A nanobody against an Acidobacteriota HTH luxR-type domain-containing protein

The starting design is a nanobody that rests its three CDR loops and part of its framework on the target, an HTH luxR-type domain-containing protein from an Acidobacteriota bacterium. All structures and binding outcomes here are computational estimates, and none has been measured.

Target sequence: MQASRQLGHTSVGDGRGPKMGNTSRHIDLTPRERDVVRGVVAGWKNRQMAQEFGLTEQAVKNVLSNVYHKCHVRNRLELAMFAMRHHLVPD

Starting design: DVQLVESGGGLVQAGGSLRLSCAASGFTISSSNMYWGRQAPGKGREWVSGILSGGGETAYASSVKGRFTISRDNAKNTLYLQMNNLKPEDTALYYCVKVDLSVSGSRGSGTRINYWGQGTQVTVSS

A model of the two together, with the target as the first chain:
């Protein structure tokens, strides 16, 4: 499967068309923070993110704490929905 | 191999209710964050609701909170959206979404991949 398409949209090629989201926001995320946000949006656990990104689980927790603060969200699900709506981690 | 099939849409009067279903195959629905999105005529897509993998915590866009309820049935591998007190502005094509992250290969950051189905039309008459 191509990274920019999925079956329902890849059969019509729509995965690379209009972006999913409401508005863009400018929140300055570090590259590490962006990676962790991408994992959160995908539903990855801290252990999985640690393994895949070459971090400790504590480092992932610390990054999440910083991101929660920057985005003014209180938990993982609020972060996922916020990130999707505001294009914090575009495709 | 990932497939998502939405159903349950239709025409309904304002104030009415509908329950949407999303049958998933090719993955275990409880192992992913799952989302409902919608696209109104002439507008861009927007996120409506989400449910976390594992424990199933839920969240909603402010425009639907208190009226819509996301849920899943892990035994049927199916996601649901119960929509109550429907308004004409809820008219849209509704689709369920699985979001994945591709980190295979040598990339330092992942690429987000959205999987969604054909959608199911909800039309709310005033």
């Amino acid at each position: 499967m191509q990274a920019s398409r999925q079956l329902g949209h890849t059969s019509v090629g729509d995965g690379r068309g209009p972006k999913m989201g409401n508005t863009s926001r400018h929140i300055d995320l570090t590259p590490r923070e962006r990676d962790v946000v991408r994992g959160v949006v995908a539903g990855w656990k801290n252990r999985q993110m640690a393994q895949e990104f070459g971090l400790t689980e504590q480092a992932v927790k610390n990054v999440l704490s910083n991101v929660y603060h920057k985005c003014h969200v209180r938990n993982r699900l609020e972060l996922a929905m916020f990130a999707m709506r505001h294009h914090l981690v575009p495709d | 191999d990932v497939q998502l099939v939405e159903s349950g849409g239709g025409l309904v009067q304002a104030g009415g209710s509908l329950r949407l279903s999303c049958a998933a195959s090719g993955f275990t629905i409880s192992s992913s964050n799952m989302y409902w999105g919608r696209q109104a005529p002439g507008k861009g897509r927007e996120w409506v609701s989400g449910i976390l993998s594992g424990g199933g915590e839920t969240a909603y866009a402010s425009s639907v909170k208190g009226r819509f309820t996301i849920s899943r049935d892990n035994a049927k591998n199916t996601l649901y959206l119960q929509m109550n007190n429907l308004k004409p502005e809820d008219t849209a094509l509704y689709y369920c979404v699985k979001v994945d992250l591709s980190v295979s290969g040598s990339r330092g950051s992942g690429t987000r991949i959205n999987y969604w189905g054909q959608g199911t039309q909800v039309t709310v008459s005033s």

Numbering is sequential along each chain, not by an antibody scheme. Binder Asn33, Tyr35 and Ser53 hydrogen-bond to the target backbone at Val40, Val41 and Gly43, respectively. Binder Leu52 and Ala59 lie against target Leu77, while binder Leu101 and Val103 cover target Trp44. Each design is compared with the parent sequence, the best one so far.

Is the Leu52Trp, Thr58Val, Leu101Asn design predicted to outperform the parent sequence at binding?

Result: No, it underperforms badly. In the parent, Leu52 touches target Leu77, and Leu101 touches target Arg38 and Trp44. A bulky tryptophan and a polar asparagine may each spoil that packing, but the design cannot be placed reliably, so the cause is uncertain.

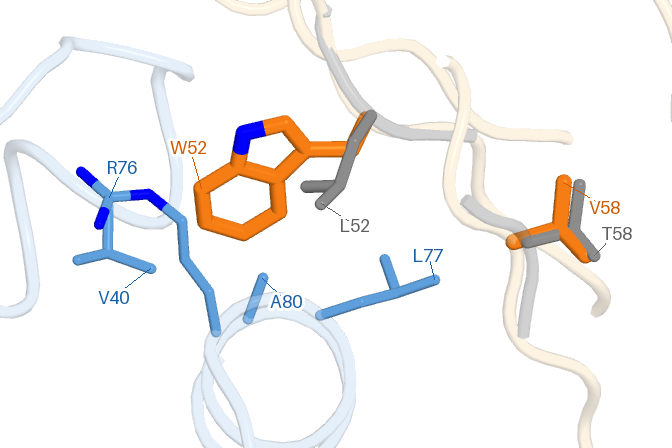
Leu52Trp and Thr58Val overlaid on the parent pose, with old side chains gray, new ones orange, and target residues, including Arg76 and Leu77, blue. Here and below, any dashes link polar atoms that lie close in one sampled model; the text follows the consensus of the predictions, so the two can differ.

Should I expect better or worse binding if I order the Tyr35Phe, Gly50Tyr, Val97Ile design?

Result: Worse; predicted binding drops. Phenylalanine lacks the hydroxyl that links Tyr35 to target Val41, and a tyrosine at 50 may crowd target Met81. Both explanations are inferences, since no dependable pose emerges.

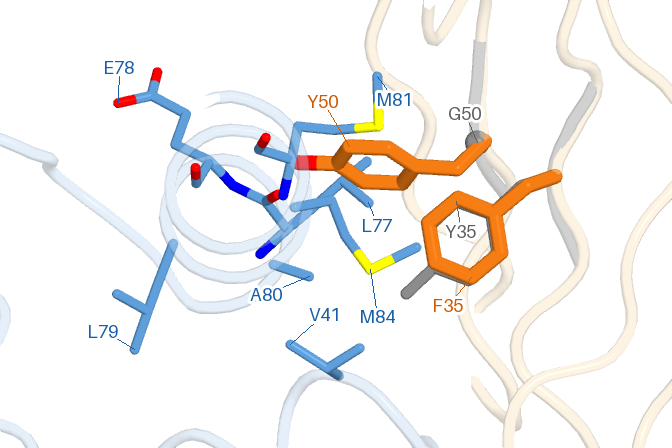
Tyr35Phe and Gly50Tyr overlaid on the parent pose near target Val41, Leu77 and Met81.

What do Ser53Asp, Thr58Tyr and Val103Asn do to predicted affinity?

Result: They lower it. The new contacts are unresolved. Aspartate may suit the backbone of target Gly43 less well than serine, and asparagine may be a poorer partner than valine for target Trp44.

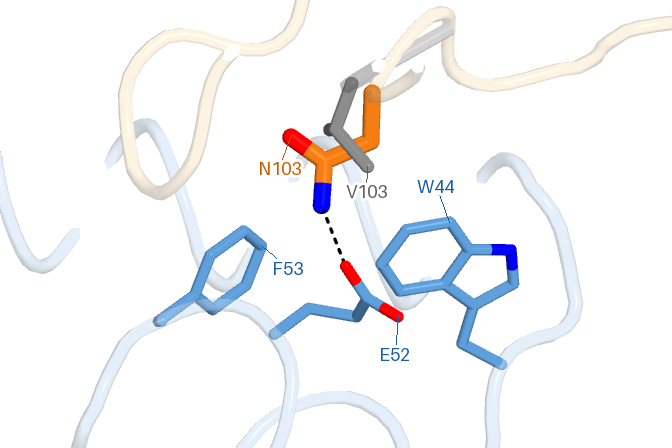
Val103Asn with target Trp44, Glu52 and Phe53.

Is the Asp100Asn, Leu101Ile, Tyr115Phe design expected to bind worse?

Result: No, about equally, so the parent stays. The pose shifts, but Ile101 keeps leucine's contacts with target Arg38 and Trp44 and adds Ala42, suggesting that a similar hydrophobic side chain serves here. Binder Asn100 and Phe115 make no lasting contact.

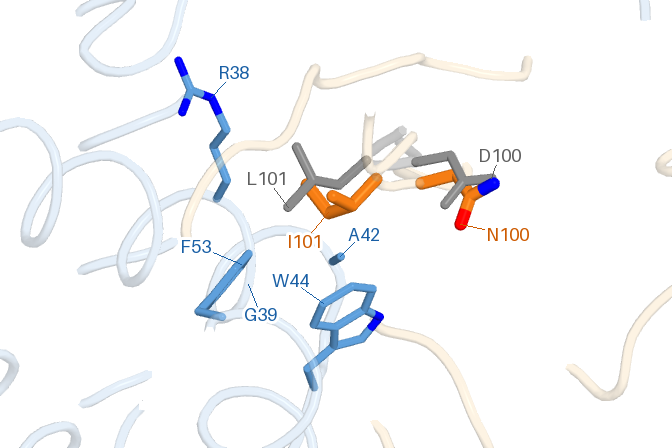
Leu101Ile and Asp100Asn with target Arg38, Ala42 and Trp44.

Does the Ser53Pro, Arg112Val, Ile113Thr design outperform the parent sequence in predicted binding?

Result: Yes, by a wide margin, and it becomes the parent sequence. Pro53 rests against target Gly43 where serine made a hydrogen bond. Val112 gives up arginine's salt bridge to target Asp91 and contact with Met84, settling against target Arg38 and Asp91. Thr113 only grazes the target. As the pose shifts, binder Asn114 reaches target Asp91 and binder Trp116 leaves target His9. The new seating may explain the gain, but no single mutation can take the credit.

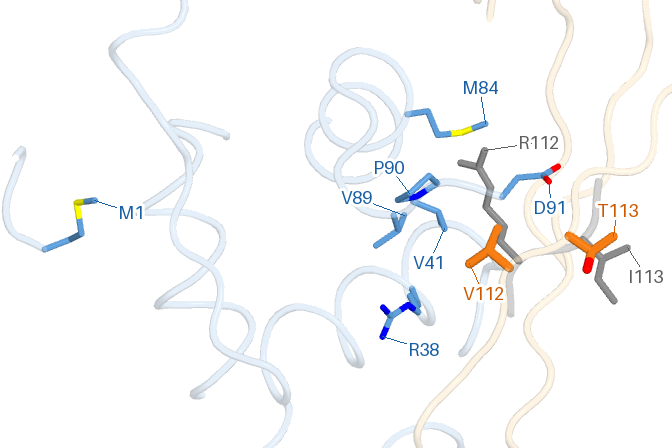
Arg112Val and Ile113Thr with target Arg38, Met84 and Asp91.

I am considering the Asn33Met, Gly50Val, Val112Asn design. Is its predicted binding better or worse?

Result: Far worse; it drops sharply. The parent's Asn33 hydrogen-bonds to the backbone of target Val40 and Val41, which methionine's side chain cannot reproduce. Crowding at 50 or polarity at 112 could also contribute, though there is no trustworthy pose to check.

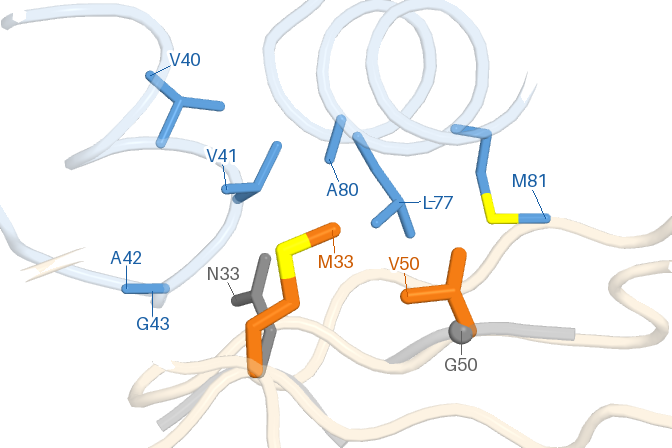
Asn33Met and Gly50Val overlaid on the parent pose near target Val40, Val41 and Met81.

What does Leu52Gln do to the binder's predicted affinity?

Result: It raises it, and the mutation is carried forward. Leucine contacts target Arg76 and Leu77, whereas glutamine keeps only Leu77. A polar tip may suit this spot, but no new hydrogen bond appears, and the contacts do not explain the gain.

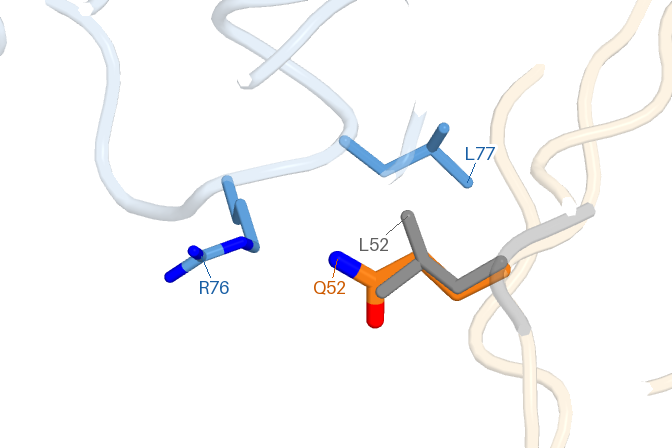
Leu52Gln with target Arg76 and Leu77.

Is the Thr58Ile design expected to bind worse?

Result: Yes, worse. Threonine and isoleucine both merely brush target Leu77, so the extra hydrophobicity adds no evident packing. The contacts leave the drop itself unexplained.

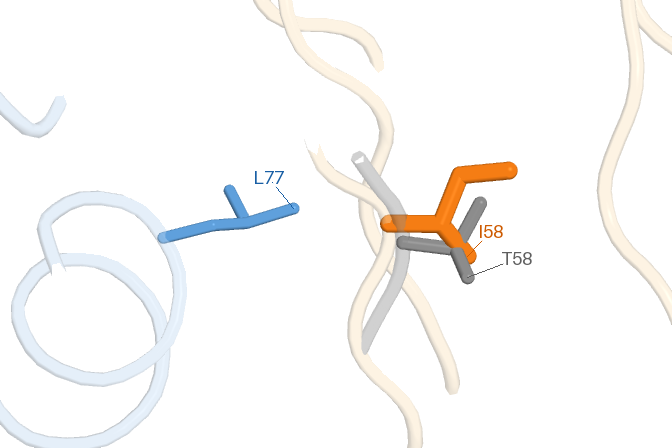
Thr58Ile with target Leu77.

Is the Tyr35Ile, Arg107Gly, Ser109Thr design predicted to outperform the parent sequence?

Result: No, it underperforms severely and has no convincing pose. The parent's Tyr35 bonds to target Val41 and lies across target Ala80, Met81 and Met84, while binder Arg107 and Ser109 contribute little contact. Losing the tyrosine is therefore the likeliest cause.

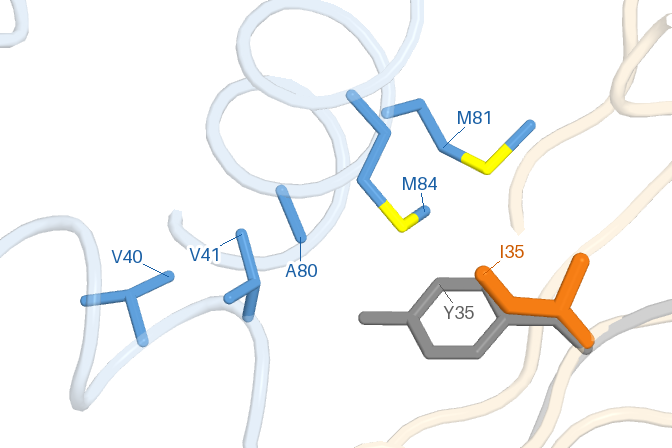
Tyr35Ile overlaid on the parent pose near target Val41, Met81 and Met84.

If I order the Gly108Arg design, should I expect better or worse binding?

Result: Neither; predicted binding is about the same, and the parent stays. Where glycine only skims the surface, arginine bonds to the backbone of target Glu52 and meets target Phe53 and Gly54. Binder Val103 and Gly110 gain contacts too. The cost of ordering a flexible loop and side chain may offset these additions.

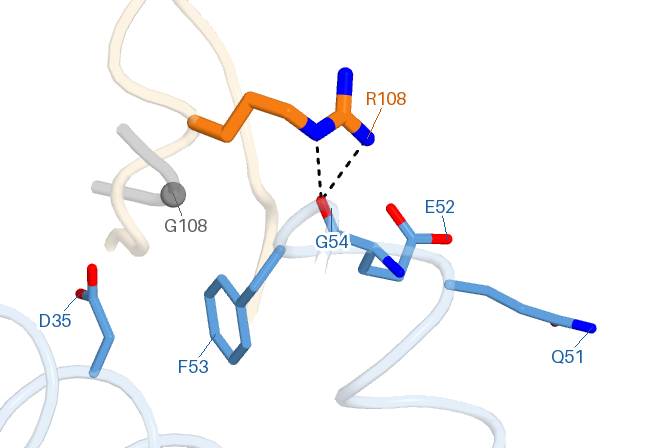
Gly108Arg with target Glu52, Phe53 and Gly54.

What do Gln52Leu, Thr58Lys and Val99Ile do to computed affinity?

Result: They lower it. Position 52 still contacts target Leu77, and position 58 still grazes it. Ile99 keeps target Val41 and Met84 but loses Ala42. Undoing the favorable Leu52Gln mutation plausibly contributes to the drop.

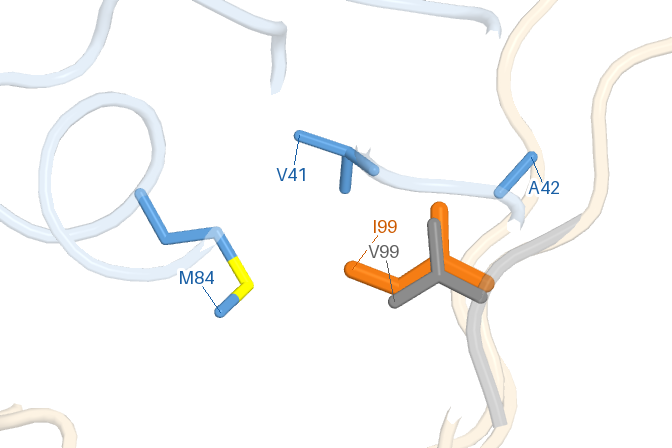
Val99Ile with target Val41, Ala42 and Met84.

Is the Gly105Ser design predicted to bind worse?

Result: No, about equally, and it is not kept. Neither residue at this CDR3 position consistently reaches the target, which probably explains the indifference.

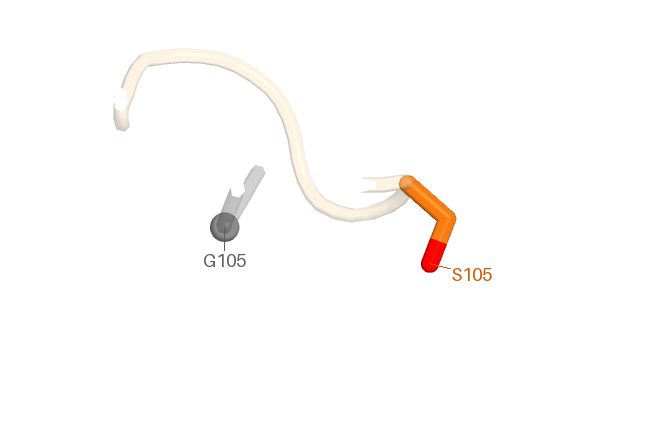
Gly105Ser with the parent overlaid on the new pose and no target residue near enough to draw.

Does the Gly108Ser design outperform the parent sequence in modelled binding?

Result: No, they perform alike, so glycine stays. Serine retains faint contact with target Asp35 and Phe53 but not Glu52. Binder Trp47 picks up target Met81 without evident benefit.

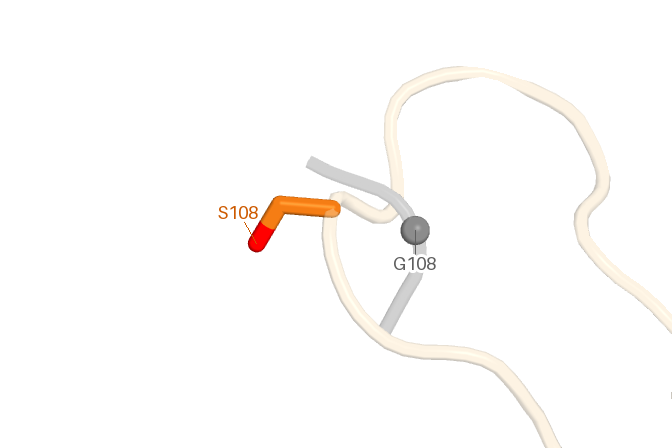
Gly108Ser with the parent overlaid on the new pose and no target residue near enough to draw.

I am weighing an order for Tyr35Ile alone. Is it predicted to bind better or worse?

Result: Far worse; predicted binding falls steeply, and the binder cannot be positioned with confidence. This isolates the importance of Tyr35. Isoleucine has no hydroxyl for the backbone of target Val41 and is probably too short to replace the ring against target Ala80, Met81 and Met84.

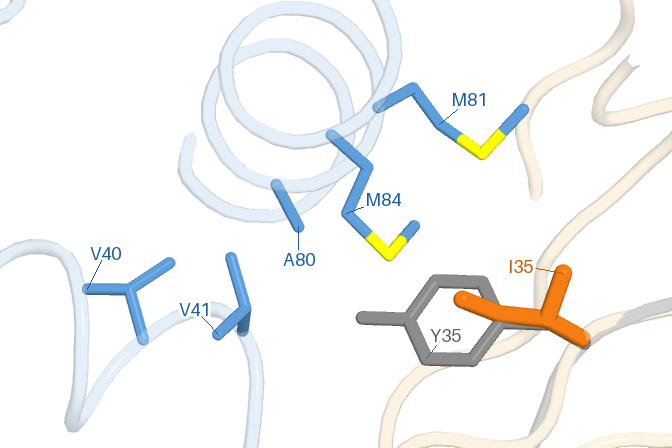
Tyr35Ile overlaid on the parent pose near target Val41, Ala80, Met81 and Met84.

What do Gly50Ala, Leu101Lys and Gly110Arg do to predicted affinity?

Result: They lower it, despite added contacts in a shifted pose. Ala50 presses closer to target Leu77 and Met81, Lys101 adds target Phe53, and Arg110 forms a salt bridge with target Asp35 and a backbone hydrogen bond to Arg38. Placing lysine's positive charge beside target Arg38 may be costly, but the mutations cannot be separated.

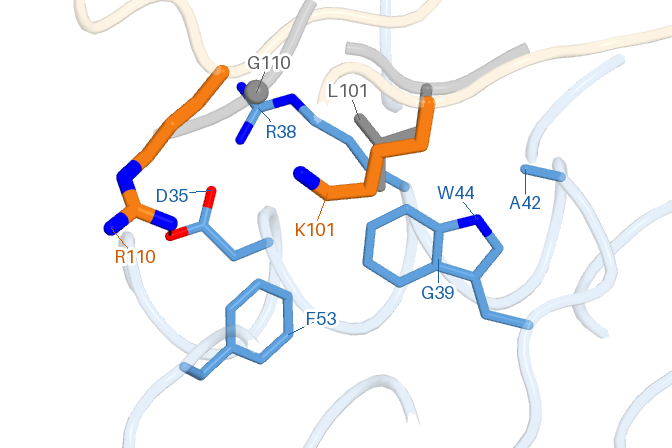
Leu101Lys and Gly110Arg near target Asp35, Arg38 and Trp44, with the parent overlaid on the new pose.

Is the Gly54Asp, Thr58Lys, Val99Ile design expected to bind worse?

Result: No, better, and all three mutations are carried forward. Asp54, like glycine, has no stable target contact, and Lys58 only brushes target Leu77. Ile99 keeps target Val41 and Met84, while binder Glu57 newly meets target Leu77. Because Thr58Lys and Val99Ile fare worse alongside Gln52Leu, the difference lies in keeping Gln52, adding Asp54, or both. Asp54 might act indirectly by adjusting CDR2.

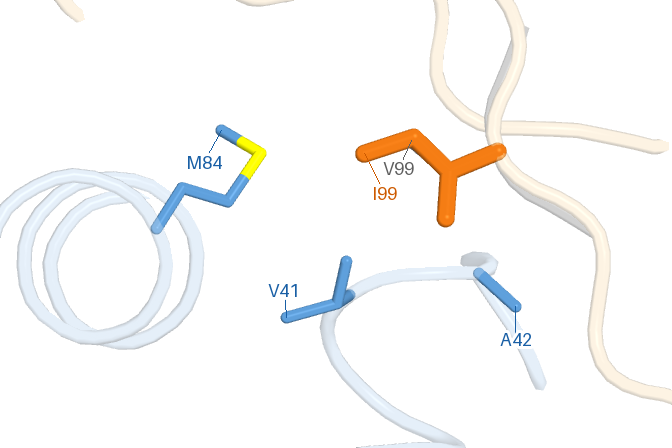
Val99Ile with target Val41, Ala42 and Met84.

Is the Asn33Val, Gly50Gln, Gly108Asp design predicted to outperform the parent sequence?

Result: No, it underperforms by a wide margin. Its placement is uncertain, but valine cannot supply asparagine's hydrogen bonds to target Val40 and Val41, and glutamine may not fit beside target Leu77 and Met81.

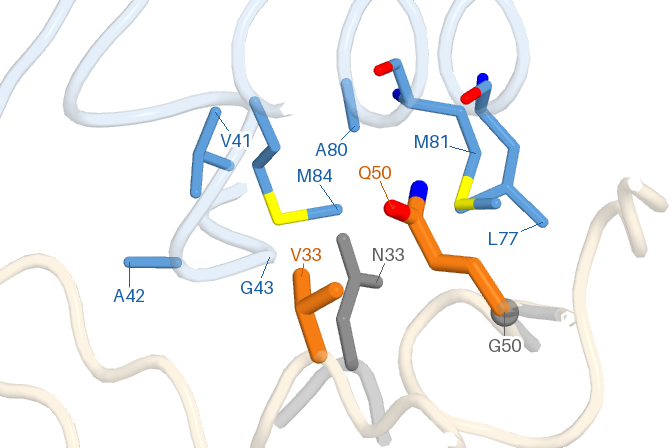
Asn33Val and Gly50Gln overlaid on the parent pose near target Val41, Leu77 and Met81.

The best design overall carries Leu52Gln, Ser53Pro, Gly54Asp, Thr58Lys, Val99Ile, Arg112Val and Ile113Thr. It is predicted to bind far better than the starting design, with a confidently modelled interface.

Final design: DVQLVESGGGLVQAGGSLRLSCAASGFTISSSNMYWGRQAPGKGREWVSGIQPDGGEKAYASSVKGRFTISRDNAKNTLYLQMNNLKPEDTALYYCVKIDLSVSGSRGSGTVTNYWGQGTQVTVSS

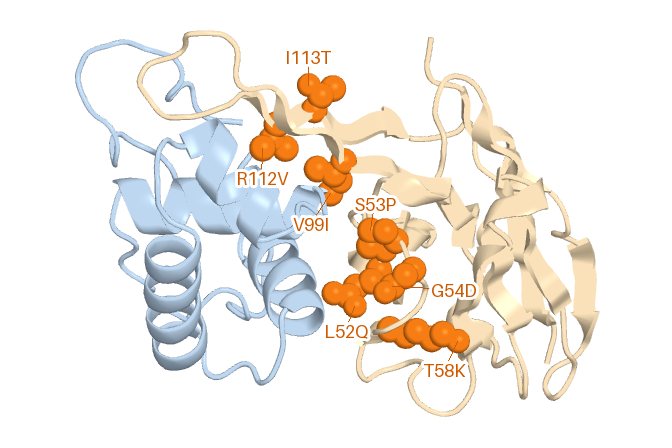
The whole final complex, with the target pale blue, the binder pale orange and side chains that differ from the start as orange spheres.

The predictions favor a binder that hydrogen-bonds to the target backbone at Val40 and Val41. The clearest requirement is binder Tyr35, whose ring also covers target Met81 and Met84. The small amide of binder Asn33 appears important too, although it is only ever replaced together with Gly50.

Around this core, the predictions favor hydrophobic side chains: binder Trp47 and Ile99 on target Met84, binder Leu101 and Val103 on target Trp44, and binder Val112 on target Arg38. Beside target Leu77, however, they prefer glutamine to leucine at binder position 52 and disfavor isoleucine at 58.

They argue against replacing binder Tyr35 and, more tentatively because the mutations come in groups, against replacing Asn33, enlarging Gly50 or putting polar side chains at 101 and 103. The single mutations at binder positions 105 and 108 offer no predicted gain, even when they add contacts.